Student: A lysine on a hairpin turn, where H proteins usually carry their lipoyl group, marks this site on a probable glycine cleavage system H protein.

The target is: MRPVDKGYKGCKIPEELYYDLEYHVWARIDGSIVTIGATDPAQAYAGEIIYIKIKDKGTKIERGGILATVESAKYMGPMRSPVSGTVVEVNQEVASNPALINQDAYGNWVVQLEAEKIEEELKLLTPGNEALEKYRSIIDEWGIECREE

The starting minibinder is: GKEELAEELLELMKELFKNLKNEDVKDYKESAPKLKVRIENGEVIISAPGSFPIGLQFNLDVLERFLDRYMDPNDPTVKKIREVIEKLRKELQ

Here is the predicted structure of the unmutated complex.
């Protein structure tokens, strides 16, 4: 029998990441470089992502600013950045095949930013060990499963 | 003017969403009463509250893709929406 967090409706919340629970994105922080993608519960709620337009390299984005436009049957609108920075990389595989996010949300990141205010803005994010418990409530509220067990 | 056209577009989208039949997007009817319109930096934006993965935000390009994907092109409301979009694009040039 797998641990409870492996069996929580199939949704994964890696403990090593940071989470924005308002924008439903994860962040991996490597010094001033921040890698950003959709959380597993968010991709499950959105359903299959059929279109994504990601901001180009060199774009300056403030926290809460648009890093991409996403379209699925259940959602059309922006994906917002959890931190301020400048786009330094775009995941071209995701840009051309956004459904990869649905297959593996944490392996299929969307952008990397050179962060501007990381020490200040990190305080606004939820660390992974706290995020897991909060996402259990959200997953139940949304009535979703990421994967069958 | 463009403000009146934007309000017309909003009302047409509310009507469209209230009568959605496509199974993939029929849940959008719950968003119809929440839709609002604004013009921001020369762009018309129609939205319902939320942030990814909840909520809706359309600009004219997103709306046209939505119509192409999910709607019958001969639907009278769809035709009216496309006419208003065309007028808005001319006004916003």
């Amino acid at each position: 029998m797998r641990p409870v967090d492996k069996g929580y409706k199939g949704c994964k919340i890696p403990e090593e990441l940071y989470y924005d629970l308002e924008y439903h994105v994860w962040a991996r922080i490597d010094g001033s470089i921040v890698t950003i993608g959709a959380t597993d519960p968010a991709q499950a709620y959105a359903g299959e992502i059929i279109y994504i337009k990601i901001k180009d390299k060199g774009t300056k984005i403030e926290r809460g600013g648009i890093l991409a436009t996403v379209e699925s049957a259940k959602y059309m609108g922006p994906m917002r950045s959890p931190v301020s920075g400048t786009v330094v990389e775009v995941n071209q595989e995701v840009a051309s095949n956004p459904a990869l996010i649905n297959q593996d949300a944490y392996g299929n990141w969307v952008v990397q930013l050179e962060a501007e205010k990381i020490e200040e803005e990190l305080k606004l994010l939820t660390p992974g060990n706290e995020a897991l418990e909060k996402y259990r409530s959200i997953i139940d509220e949304w009535g979703i499963e990421c994967r069958e067990e | 003017g463009k403000e009146e056209l934007a309000e017309e577009l909003l009302e047409l989208m509310k009507e469209l969403f209230k009568n959605l039949k496509n199974e993939d997007v029929k849940d959008y009817k719950e968003s119809a009463p929440k839709l609002k319109v604004r013009i921001e930096n020369g762009e018309v934006i129609i939205s319902a509250p939320g942030s990814f993965p909840i909520g809706l935000q359309f600009n004219l390009d997103v709306l046209e893709r939505f119509l192409d994907r999910y709607m019958d092109p001969n639907d009278p409301t769809v035709k009216k929406i496309r006419e208003v979009i065309e007028k808005l694009r001319k006004e916003l040039q």

How do we judge mutations in the binder?

Tutor: Each candidate is made from the baseline, the best design so far, and compared with it. All structures and binding outcomes here are computed, not measured.

Student: What does Y28R/R69D do? Binder Tyr28 touches target Lys74 and hydrogen-bonds to the Ala73 backbone, while binder Arg69 touches target Ile50 and forms a salt bridge with Glu71.

Tutor: It is predicted to be very harmful. No reliable binding arrangement emerges, perhaps partly because aspartate would repel target Glu71.

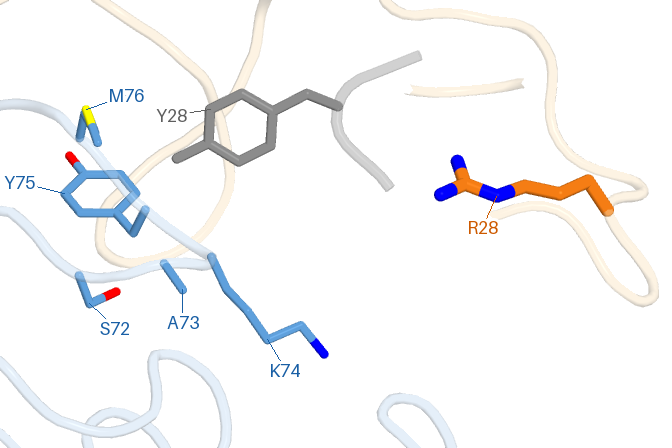
Y28R overlaid on the earlier pose, with the old side chain gray, the new one orange and target Ser72 to Met76 blue. Throughout, dashed lines are the polar contacts of just the one model drawn; the discussion ignores those that don't recur across predictions.

Student: And I54M/F66Y? Binder Ile54 rests on target Tyr45 and Trp142, and binder Phe66 on target Met76.

Tutor: The modelled interaction gets weaker. Both replacements keep those partners, but binder Arg69 loses its salt bridge, which may explain the decline.

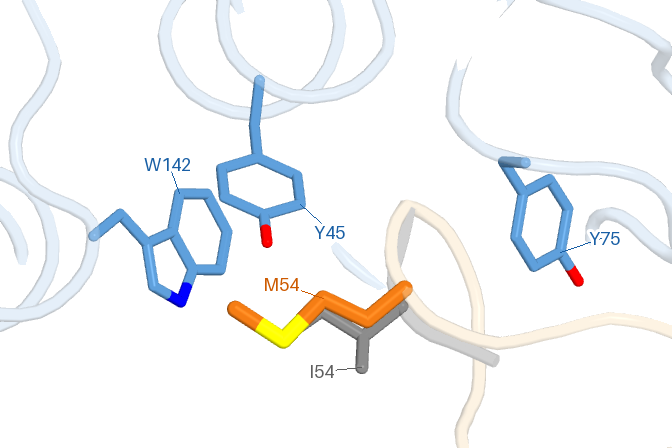
I54M beside target Tyr45, Tyr75 and Trp142.

Student: What about V25F/G55L? In the binder's loops, Val25 touches target Ala73, and Gly55 grazes target Tyr75 and Met76.

Tutor: That is computed to be strongly unfavorable, leaving no dependable complex. Both mutations add bulk, so crowding is plausible.

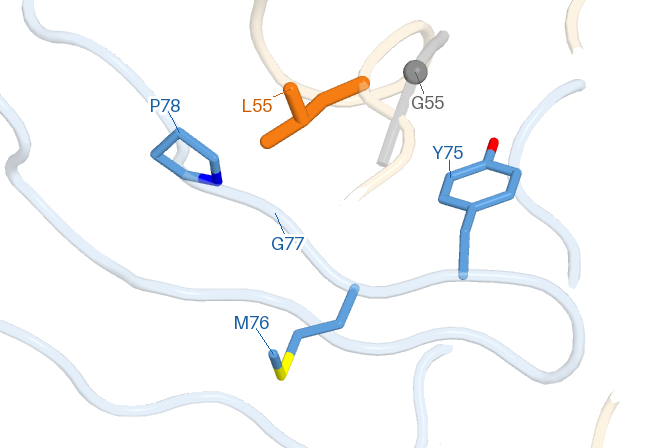
G55L near target Tyr75 to Pro78.

Student: How does L56F/R65E fare? Binder Leu56 brushes target Lys74 and Met76, while binder Arg65 lies against target Tyr51 and pairs with Glu71.

Tutor: Predicted binding is much weaker, and the binder's placement becomes uncertain. Reversing the charge beside target Glu71 is a likely cause, though the phenylalanine may contribute.

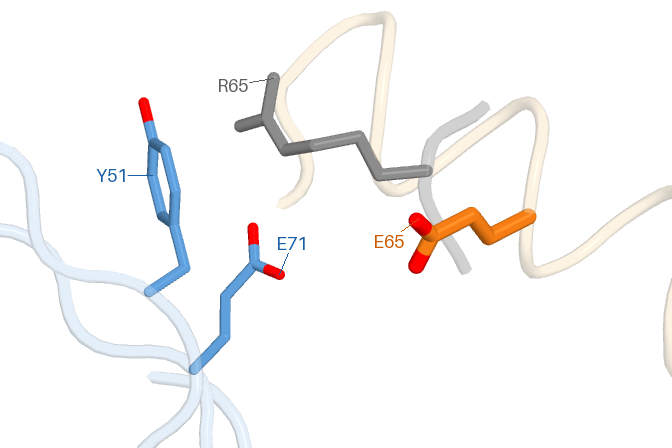
R65E with target Tyr51 and Glu71.

Student: And D24S/I54P? Binder Asp24 just reaches target Ala73, and binder Ile54 sits on target Tyr45 and Trp142.

Tutor: This is predicted to do great harm, with no convincing fit. Proline restricts the backbone and might distort the binder loop.

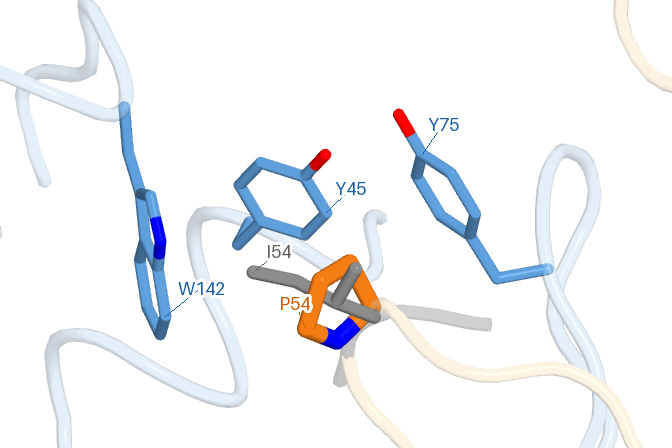
I54P near target Tyr45, Tyr75 and Trp142.

Student: What of Y28F/L63I? Binder Tyr28 has that hydrogen bond to target Ala73, while binder Leu63 has no consistent target contact.

Tutor: The pair is predicted to be helpful and becomes the baseline. Phe28 loses the hydrogen bond but touches target Tyr75 and Met76 as well as Ala73 and Lys74. Broader packing may outweigh the lost bond, although binder Ile63 could help indirectly.

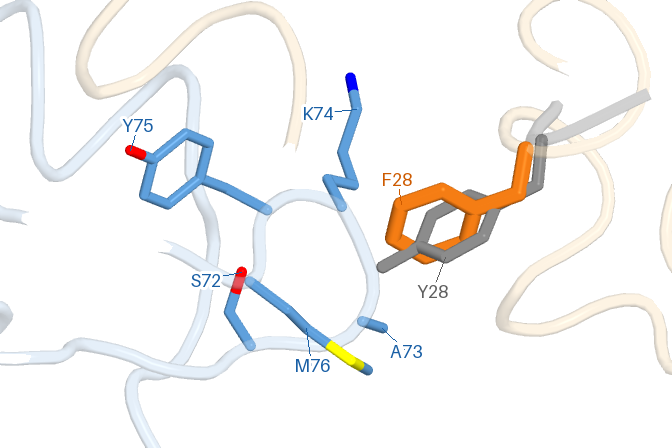
Y28F alongside target Ser72 to Met76.

Student: How about L56F/R69H? Binder Leu56 now grazes target Tyr75 and Met76, and binder Arg69 meets target Ile50 and Glu71.

Tutor: The modelled interaction gets far weaker. Phe56 settles on target Met76, and His69 keeps target Ile50 without the salt bridge. Histidine is shorter and mostly neutral, and new packing by binder Arg65 and Tyr70 apparently cannot compensate.

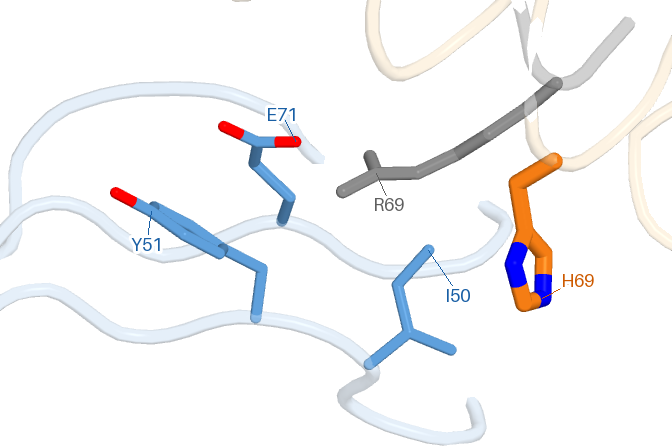
R69H with target Ile50, Tyr51 and Glu71.

Student: What does V62I do? Binder Val62, on a helix, touches target Glu71 and Met76.

Tutor: It is computed to be favorable and joins the baseline. Ile62 keeps both contacts and adds target Thr69. This lone mutation earns the credit, probably because its extra carbon fills spare room.

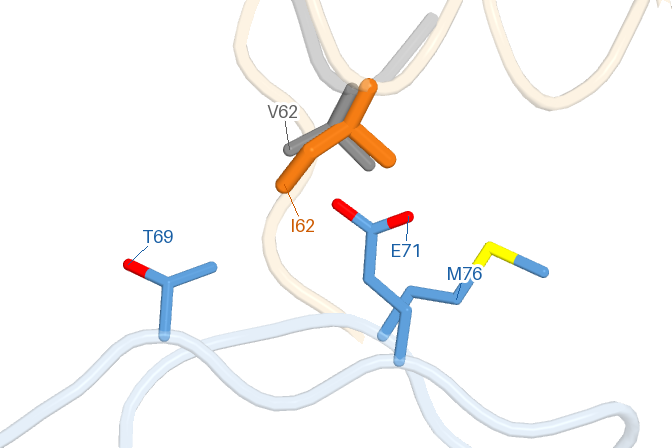
V62I against target Thr69, Glu71 and Met76.

Student: And F28L/F58L? Binder Phe28 spans target Ala73 to Met76, and binder Phe58, on a strand, also touches that methionine.

Tutor: The modelled interaction gets stronger, so both carry forward. Leu28 only skims the target, while Leu58 stays on target Met76, where binder Leu56 gains packing and binder Tyr70 loses it. Smaller side chains may let the strand fit better, but the contacts don't settle why.

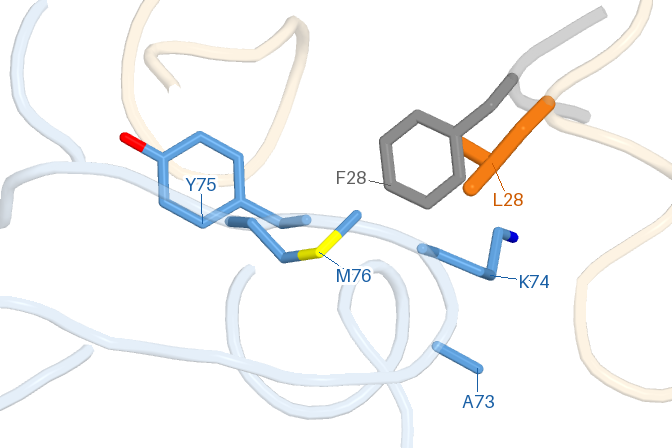
F28L beside target Ala73 to Met76.

Student: What about F52W/I54P? Binder Phe52 nestles among target Ala38, Ala42, Tyr75 and Met79, its backbone hydrogen-bonding to that tyrosine. Binder Ile54 still meets target Tyr45 and Trp142.

Tutor: The prediction is very unfavorable, with no trustworthy complex. Tryptophan may be too large, but the proline is also suspect.

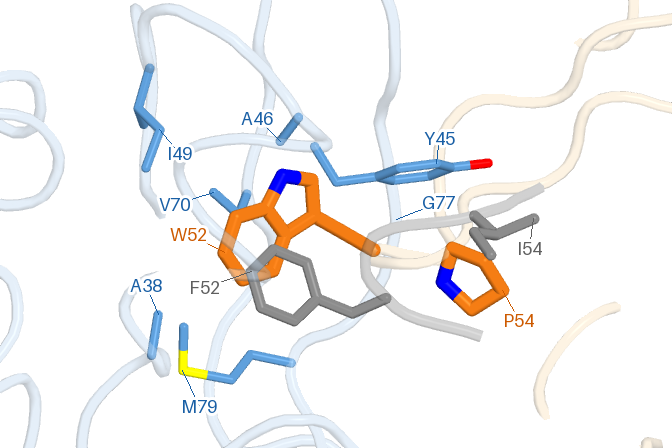
F52W/I54P with target residues including Ala38, Tyr45 and Met79.

Student: And G55V/R65D? Binder Gly55 lightly touches target Lys74 to Met76, and binder Arg65 engages target Tyr51 and Glu71.

Tutor: It is predicted to be severely harmful, and the binder cannot be placed reliably. Aspartate may repel target Glu71, and valine may crowd the loop.

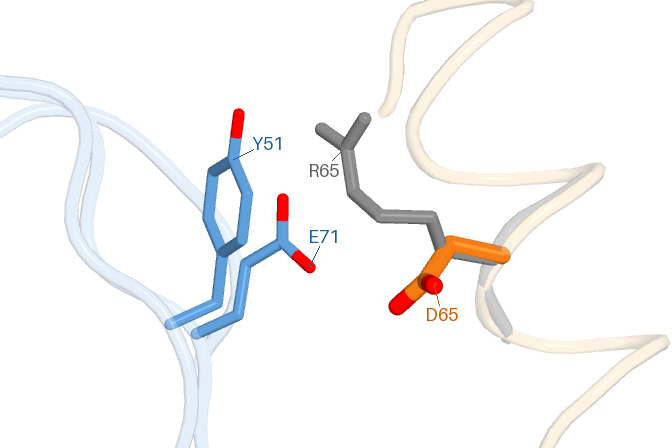
R65D overlaid on the earlier pose, by target Tyr51 and Glu71.

Student: How does F66L/R69Q compare? Binder Phe66 leans on target Met76, and binder Arg69 on target Ile50 and Glu71.

Tutor: It is computed to be unfavorable. Leu66 keeps target Met76, Gln69 keeps target Ile50, and binder Tyr70 gains target Ala73 and Met76. Neutral glutamine cannot form the salt bridge, which is the likeliest cost.

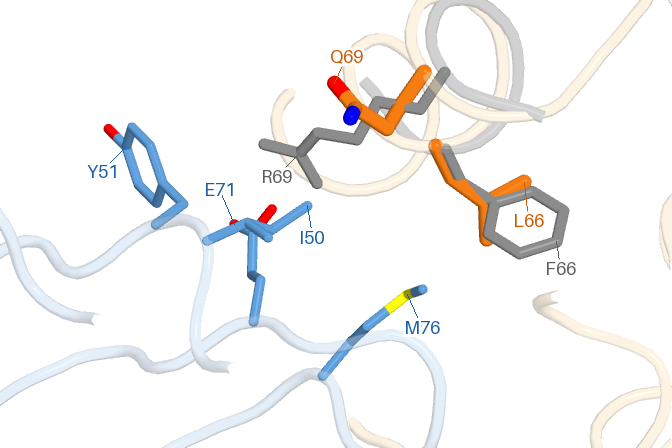
F66L/R69Q near target Ile50, Tyr51, Glu71 and Met76.

Student: And I62V/R69Q? Binder Ile62 touches target Thr69, Glu71 and Met76, and binder Arg69 has its salt bridge.

Tutor: Modelled binding weakens sharply. The bridge and the target Thr69 contact both disappear. These losses seem to outweigh gains elsewhere, including a salt bridge from binder Asp27 to target Lys74.

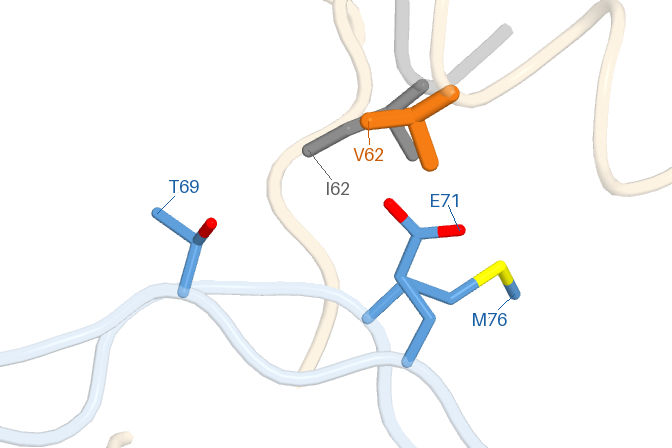
I62V against target Thr69, Glu71 and Met76.

Student: What of S51P/F52V? Binder Ser51 hydrogen-bonds to the backbone of target Glu22, and binder Phe52 occupies the pocket by target Ala38 and Met79.

Tutor: That is computed to be highly unfavorable. Pro51 makes no lasting contact, Val52 touches target Trp142 instead of the pocket, and binder Pro53 loses target His24, Ala42 and Ala46. The loop appears to slip out of place.

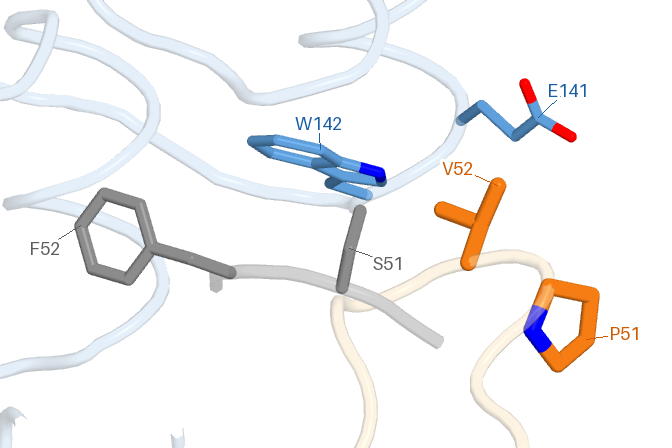
S51P/F52V by target Glu141 and Trp142, with the old binder overlaid on the new pose.

Student: How about L56F/Q57M? Binder Leu56 rests on target Met76, while binder Gln57 bonds to it backbone to backbone and touches target Pro78.

Tutor: The modelled interaction gets much weaker. Those contacts all persist, so they don't explain it. Every candidate with L56F fares badly, but none isolates it.

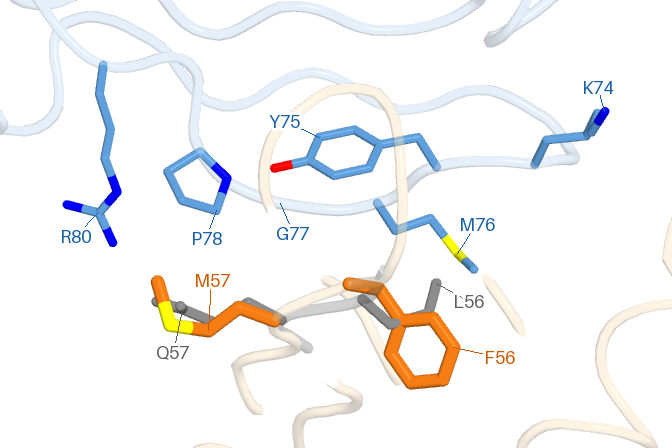
L56F/Q57M along target Lys74 to Pro78 and Arg80.

Student: And S51K/F52I, where binder Ser51 bonds to target Glu22 and binder Phe52 fills its pocket?

Tutor: The predicted harm is large, and no credible arrangement results. Lysine may be too long for serine's bond, and branched isoleucine may substitute poorly for a flat ring.

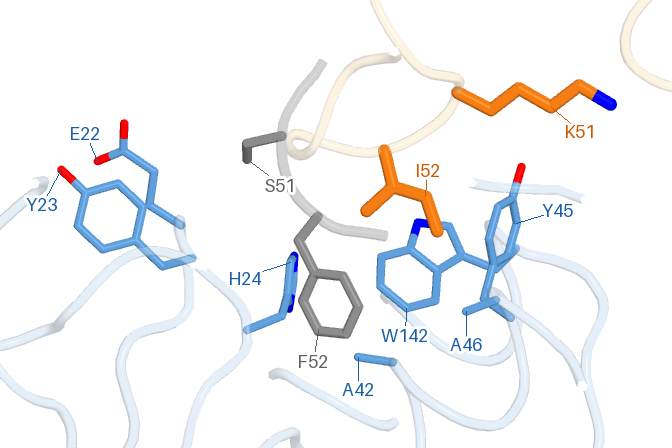
S51K/F52I overlaid on the earlier pose, near target Glu22, His24, Ala42 and Trp142.

Student: What does F52L/P53Y do? Next to Phe52 in its pocket, binder Pro53 contacts target His24, Ala42, Tyr45, Ala46 and Trp142.

Tutor: It is computed to be very unfavorable, leaving the complex uncertain. Leucine may underfill the pocket, while tyrosine adds bulk and removes proline's rigidity.

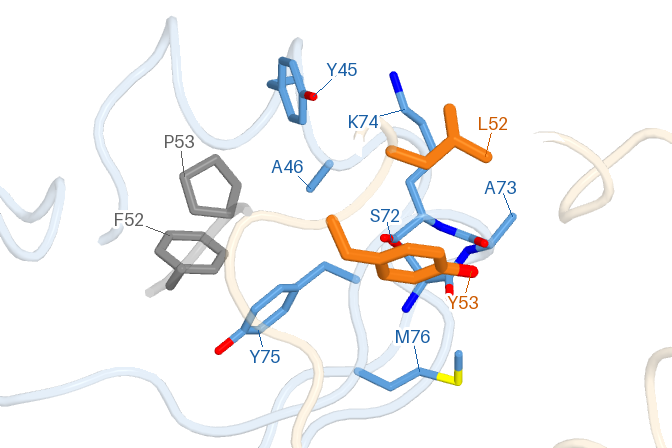
F52L/P53Y overlaid on the earlier pose, near target Tyr45, Ala46 and Ser72 to Met76.

Student: Which design is best overall?

Tutor: The one carrying Y28L/F58L/V62I/L63I, predicted to be far better than the start, with a confidently modelled interface: GKEELAEELLELMKELFKNLKNEDVKDLKESAPKLKVRIENGEVIISAPGSFPIGLQLNLDIIERFLDRYMDPNDPTVKKIREVIEKLRKELQ

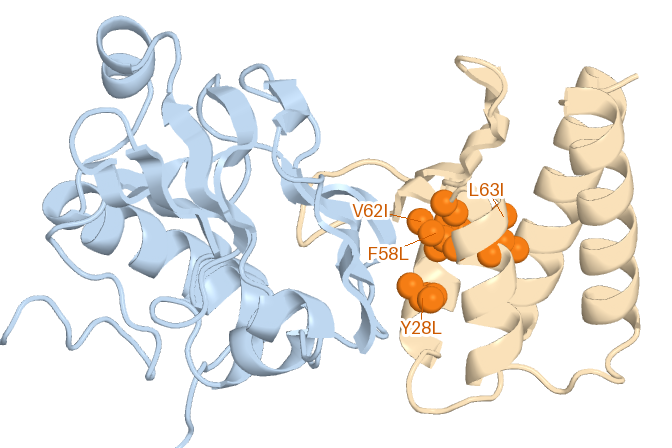
The final complex, with the target pale blue, the binder pale orange and side chains that differ from the start as orange spheres.

Student: So what does this target want from a binder?

Tutor: The predictions favor keeping the binder loop intact: Ser51 for its hydrogen bond, Phe52 in the hydrophobic pocket, Pro53 and Ile54 against target Tyr45 and Trp142, and tiny Gly55. Around target Met76, they favor backbone pairing from binder position 57 and nonpolar packing from binder Leu56, Leu58, Ile62 and Phe66, with Ile62 also reaching target Thr69. Binder position 28 needs neither a ring nor a hydroxyl, while arginines at 65 and 69 suit target Glu71.

Most mutations come in pairs, so individual blame is tentative. Still, the predictions argue against acids at binder positions 65 or 69, losing the charge at 69, phenylalanine at 56, and reshaping the loop from 51 to 55.